The target was a DUF4145 domain-containing protein from Arsenophonus apicola, and the binder was a nanobody.

Target sequence: MTLPTEDMPEDVKVNYLEAASIYKKSPRGAAVLLRLALQKLCKHLGGDGDNINDDLKKLADKDILSKTLVKVADTIRITGNNAIHPGIIDDRDVDDIAIKLFDFLNIIVRQAITEPKEIKSLYDSK

Starting nanobody: QVQLQESGGGLVQAGGSLRLSCAASGYTGIFELSGWYRQAPGKEREFVAAILDDGETFYADSVKGRFTISRDNAKNTVYLQMNSLKPEDTAVYYCAAYDAGDDGRFYWGQGTQVTVSS

Structure prediction before any mutation:
């Protein structure tokens, strides 16, 4: 499972690492904690902090995130109840979602924080 | 519509115990995750404990063996039994609940103050 990227905000990183610490015991619990980390990251980036799906769309409308990244989140069930199936849960499906969420958080930080900093640094090195 | 209300906070001496309650209203069913977070002055909100809809529980390392989370589904209430309290447990404790329905949503209570004196 991927280490948190250096540019991840501290309150997001705390939730990321807590999810990592429980992942082997409960990938399902880890996935829920990672959704909380994602919600906090969205709020850090200018979202409302109420609904992950709405916040991702809002950030994409502001060109902070790519619209492709928002479509990926919908397709791989990072948002909504499609990540947890009532009554019947395949442990392999839950593990897969948690792993995707770890990666997704790092991708968002890279796109919204790391890459803009790198571009600004290149521009400023005239 | 969904509302979470904490109770049971207060002032207690080190080594003492408190029992926090979090009652949910406006929700029918069992949250996929219910839990407790805390925030001390000047610090980020940190994870304390959680209970899943299947009854599995998780604790931050700093509280393992001292705190116990439980749930009464009939009362739609989650509890945090806090034993062997330390001054570093002083914080505002927030109840949290995660509902995976309708795009997944976290709900938070208003918080209850816990103060542990030496």
């Amino acid at each position: 499972m991927t280490l948190p990227t250096e540019d991840m905000p501290e309150d997001v990183k705390v939730n990321y690492l807590e999810a990592a610490s429980i992942y082997k015991k409960s990938p399902r619990g880890a996935a829920v904690l990672l959704r909380l980390a994602l919600q906090k990251l969205c709020k850090h980036l200018g979202g409302d902090g109420d609904n992950i799906n709405d916040d991702l769309k809002k950030l994409a409308d502001k060109d902070i995130l790519s619209k492709t990244l928002v479509k990926v989140a919908d397709t791989i069930r990072i948002t909504g109840n499609n990540a947890i199936h009532p009554g019947i849960i395949d442990d392999r499906d839950v593990d897969d979602i948690a792993i995707k969420l770890f990666d997704f958080l790092n991708i968002i930080v890279r796109q919204a924080i790391t890459e803009p900093k790198e571009i600004k640094s290149l521009y400023d090195s005239k | 519509q969904v509302q979470l209300q904490e109770s049971g906070g207060g002032l207690v001496q080190a080594g003492g115990s408190l029992r926090l309650s979090c009652a949910a209203s406006g929700y029918t069913g069992i949250f996929e995750l219910s839990g407790w977070y805390r925030q001390a002055p000047g610090k980020e909100r940190e994870f304390v404990a959680a209970i899943l809809d299947d009854g599995e529980t998780f604790y931050a390392d700093s509280v393992k063996g001292r705190f116990t989370i439980s749930r009464d589904n009939a009362k739609n209430t989650v509890y945090l039994q806090m034993n062997s309290l330390k001054p570093e447990d002083t914080a505002v404790y927030y109840c949290a609940a995660y509902d995976a329905g309708d795009d997944g949503r976290f709900y938070w209570g208003q918080g209850t103050q816990v103060t542990v004196s030496s």

The site lay mostly on helices, where the target's nonpolar I22, V32 and L36 mixed with its charged E18, K25, R28 and R35, and extended to loop residues such as S26 and N81. The starting nanobody, which served as the first lead, met it with its CDR loops and part of its framework. Numbering is sequential along each chain and follows no antibody scheme. All structures and binding effects were predicted by computer rather than measured.

The first round, F106L in CDR3, was computed to be unfavorable. The phenylalanine had rested against target V32, R35 and L36, and with leucine the nanobody could not be placed reliably. A broad ring probably covered that patch better than a smaller, branched side chain.

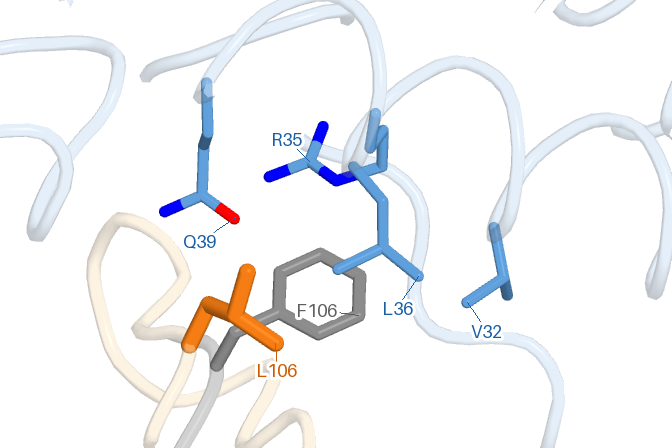
F106L beside target V32, R35, L36 and Q39, with the old side chain gray, the new one orange and target residues blue. Only one of the repeated predictions is pictured each time, with dashes for its possible hydrogen bonds; the text goes by what most predictions agree on, which may be fewer bonds.

The calculation also disfavored E56W in CDR2. The glutamate had only grazed target K25 and S26, yet tryptophan left the binding mode uncertain. A bulky ring may have been a poor match for this polar, positively charged spot.

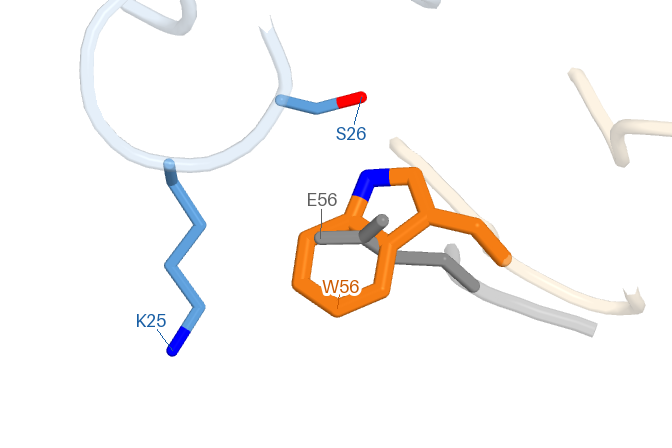
E56W near target K25 and S26.

L52I, also in CDR2, was computed to be unfavorable. Leucine had lain over target G29, whereas the isoleucine variant gave no dependable complex. Glycine lets a partner approach the helix closely, and isoleucine's branch near the backbone may have hindered that fit.

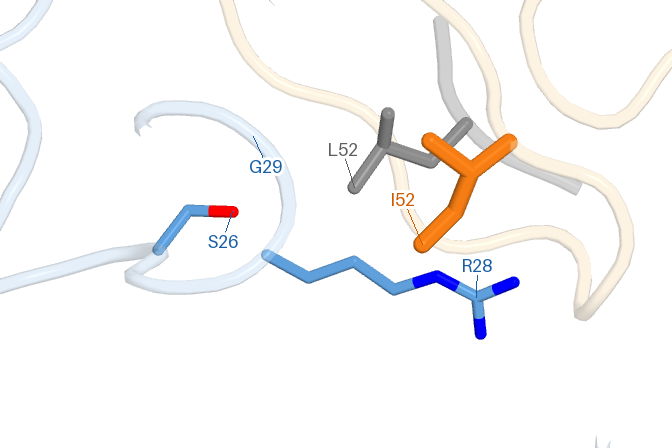
L52I with target S26, R28 and G29.

Round four paired S34T in CDR1 with D102P in CDR3 and was favored by the calculation, so both entered the current lead. Position 34 made no lasting target contact before or after. D102 had skimmed target N81, while P102 formed a backbone hydrogen bond to it, and binder E32 gained a salt bridge with target R28. Proline may have steadied the loop, but neither substitution was tested alone.

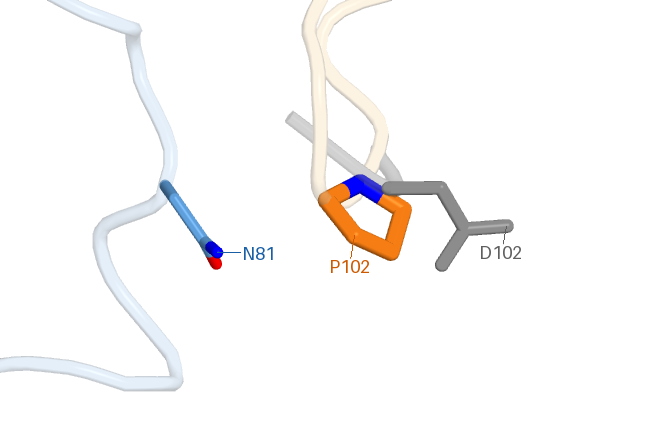
D102P next to target N81.

R105H in CDR3 was strongly disfavored. The arginine had made only glancing contact with target D50, and the histidine variant had no well-defined placement. Losing a positive charge near an aspartate might have mattered, but so faint a contact did not explain so large an effect.

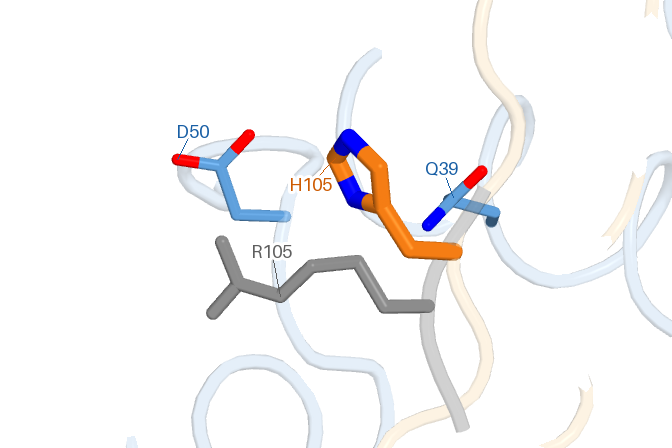
R105H with target Q39 and D50.

F58V in CDR2 was computed to be highly favorable and joined the current lead. Phenylalanine had contacted target I22, S26 and G29; valine kept I22 and lay against K25 instead. Binder F47, in the framework, also gained a backbone hydrogen bond to target E18. The smaller side chain plausibly let the neighboring surfaces settle closer.

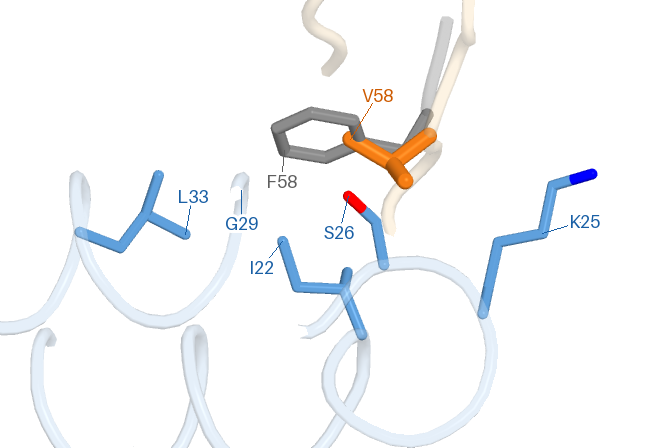
F58V among target I22, K25, S26, G29 and L33.

Round seven combined L33D in CDR1 with L52Y, and the calculation strongly disfavored it. D33 still touched target V32, and Y52 kept leucine's contacts with target R28 and G29 while hydrogen bonding to the G29 backbone. Elsewhere, binder Y98 gained a hydrogen bond to target T79, and binder E32 switched from target R28 to R35. Binder F47 and V58 lost their packing against target E18 and K25, and binder K64 came near the like-charged K25. This rearrangement, or placing a charge against valine, may have outweighed the new bonds.

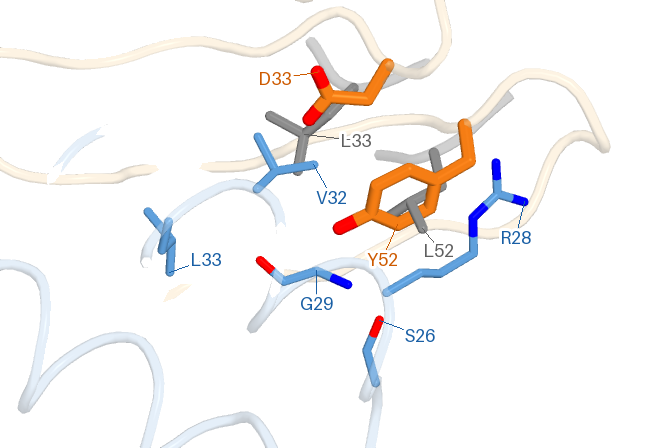
Binder L33D and L52Y with target S26, R28, G29, V32 and L33.

E32Q in CDR1 with Y98T in CDR3 was computed to be very unfavorable. E32 had paired with target R28 and touched V32, while Y98 had covered target V32 and R35. No trustworthy complex emerged afterward, and the missing charge, the missing ring or both could have been responsible.

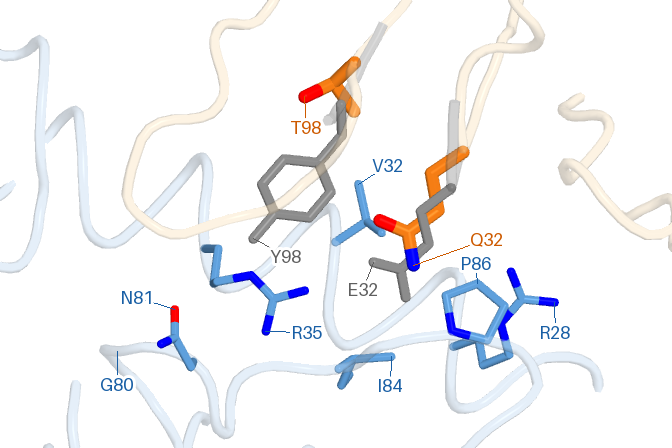
E32Q and Y98T with target residues including R28, V32 and R35.

The calculation heavily disfavored D53T in CDR2 together with G101S in CDR3. D53 had formed a salt bridge with target R28, and G101 had brushed target G80 and N81; the variant's position was unresolved. Losing the salt bridge seemed the likelier cause, though this round could not separate the two.

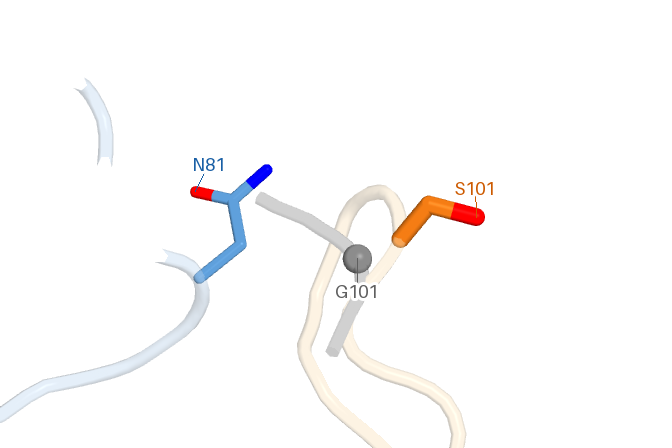
G101S near target N81, with the variant laid onto the earlier design's pose.

Round ten, L33W with Y98D, was computed to be highly unfavorable. Both original side chains had leaned on target V32, and their replacements yielded no reliable arrangement. Tryptophan may have crowded the patch, and aspartate, despite target R35 nearby, could hardly supply a ring's packing surface.

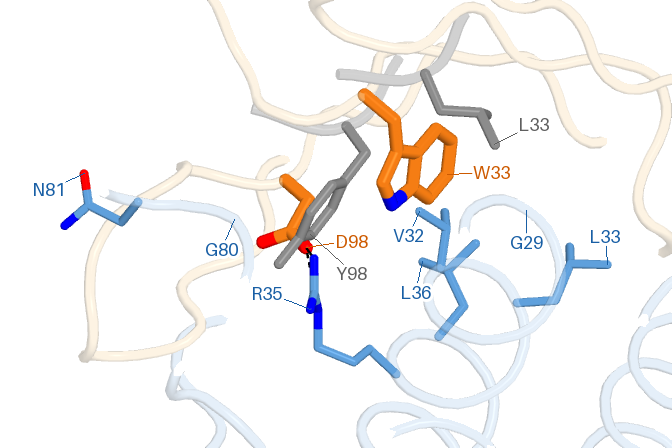
Binder L33W and Y98D with target residues including V32, R35 and L36.

G104S in CDR3 was computed to be about neutral and was not kept. Glycine had lightly touched target T79, and serine hydrogen bonded to its backbone. Such a bond often just replaces one with water, which may be why it brought no clear gain.

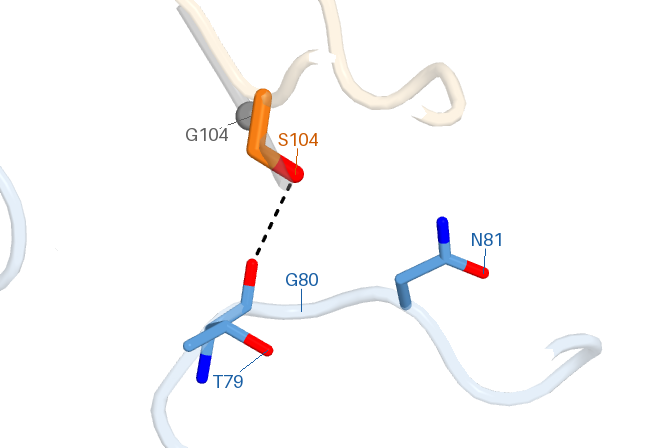
G104S beside target T79, G80 and N81.

E56R was strongly disfavored by the calculation. In the current lead, E56 sat against target S26 and hydrogen bonded to it; with arginine, the complex became uncertain. A positive charge near target K25 and R28 was probably repelled, and the earlier tryptophan result suggested that bulk or loss of the acid also mattered.

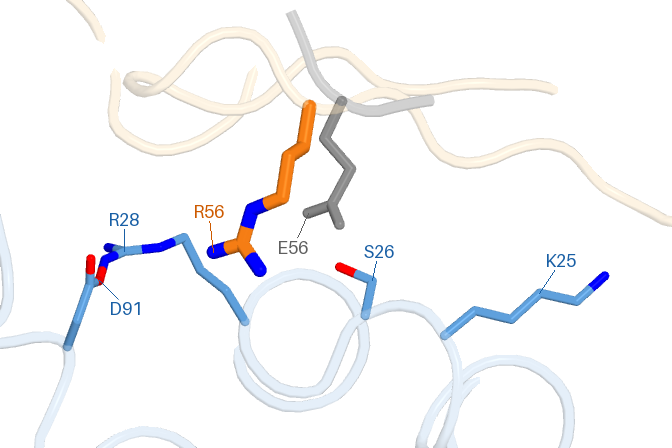
E56R with target K25, S26, R28 and D91.

D54Q in CDR2 with A100T in CDR3 was computed to be unfavorable. The salt bridge from D54 to target R28 dwindled to a marginal contact, and T100 lost the backbone hydrogen bond that alanine had made to target N81. Either loss could have contributed.

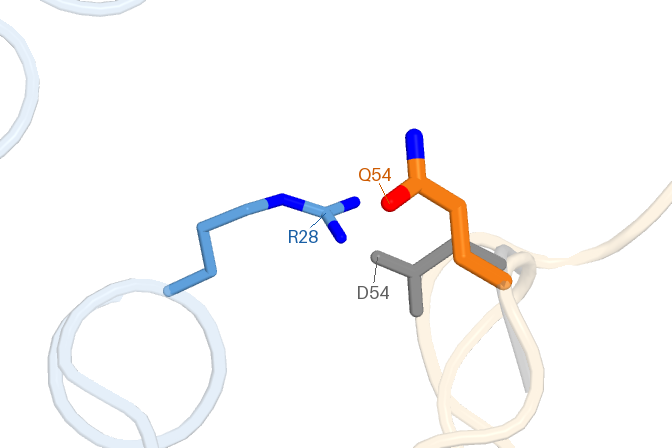
D54Q next to target R28.

In round fourteen, Y98F was disfavored by the calculation. Phenylalanine lay against target V32 and R35 just as tyrosine had, so the contacts did not explain the result. The hydroxyl apparently contributed something beyond that packing.

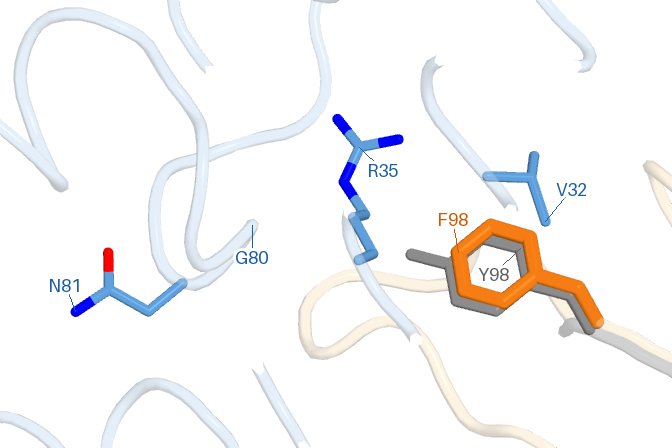
Y98F with target V32, R35, G80 and N81.

The binder substitution L33R was computed to be very unfavorable. Leucine had nestled against target V32, while arginine left no credible placement. Together with the rounds containing aspartate and tryptophan here, this suggested a preference for a medium-sized nonpolar side chain.

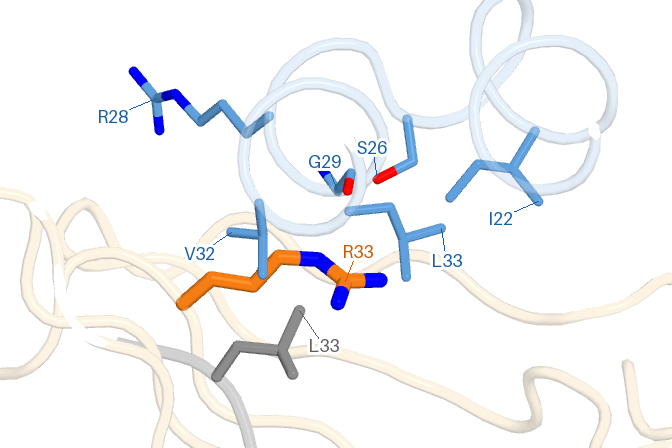
Binder L33R with target residues including R28, G29, V32 and L33.

T57R in CDR2 with A100N was neither favored nor disfavored, and the current lead stood. Position 57 only skirted target K25 with either residue. N100 gave up alanine's backbone hydrogen bond to target N81 for a faint contact, hinting that the bond was dispensable, unless T57R compensated.

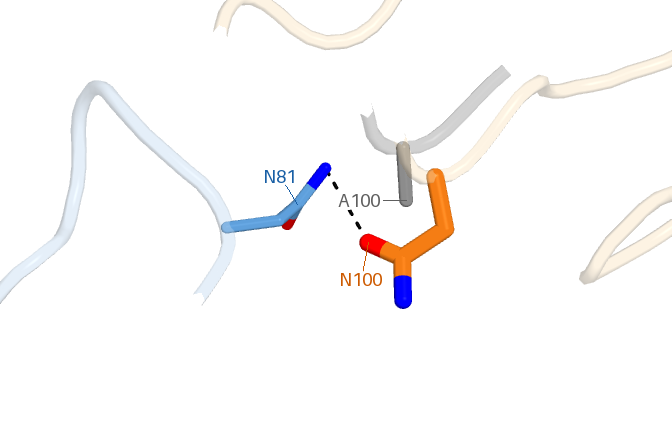
A100N beside target N81.

G101M made essentially no computed difference and was not carried forward. Glycine had hovered by target G80 and N81, whereas methionine rested on target N82. Extra packing at this spot seemed to offer little.

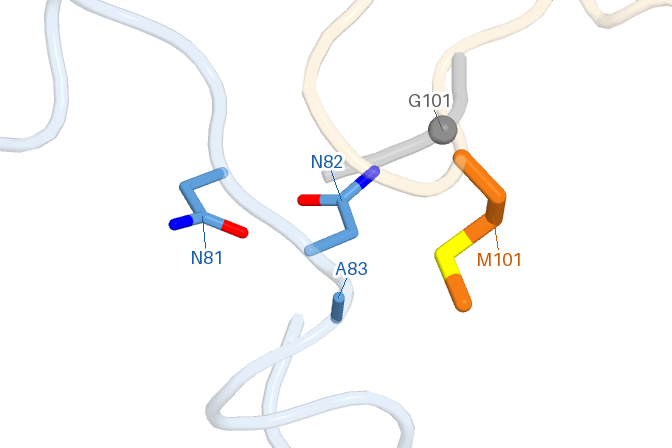
G101M with target N81, N82 and A83.

The best design overall carried S34T, D102P and F58V. The calculation favored it by a wide margin over the start, and its interface was predicted with confidence.

Final nanobody: QVQLQESGGGLVQAGGSLRLSCAASGYTGIFELTGWYRQAPGKEREFVAAILDDGETVYADSVKGRFTISRDNAKNTVYLQMNSLKPEDTAVYYCAAYDAGPDGRFYWGQGTQVTVSS

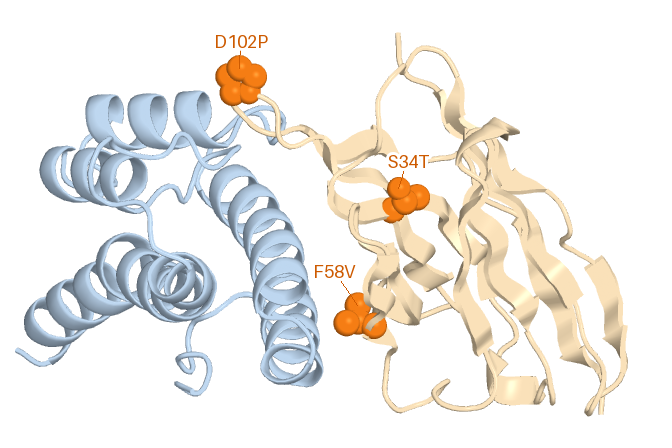
The final complex, with the target pale blue, the binder pale orange and side chains that differ from the start as orange spheres.

Against this target, the predictions favored nonpolar cover for V32, R35 and L36, supplied by binder L33 and the rings of Y98 and F106, with tyrosine preferred to phenylalanine at 98. Framework Y37, F47 and W108 added packing, though they were never varied. Around target R28, the predictions favored keeping the acidic binder residues E32, D53 and D54, although each was changed only alongside another substitution. They also favored binder L52 over target G29, binder E56 beside target S26, and a compact valine at binder position 58 against target I22 and K25. Binder T34 and P102 were favored as a pair.

The changes to avoid, by these predictions, were charge or bulk at binder position 33, large or positive residues at 56, removal of the rings at 98 and 106, and neutralizing the acids around target R28. New contacts from binder positions 101 and 104 to target T79 and N82 brought no predicted benefit.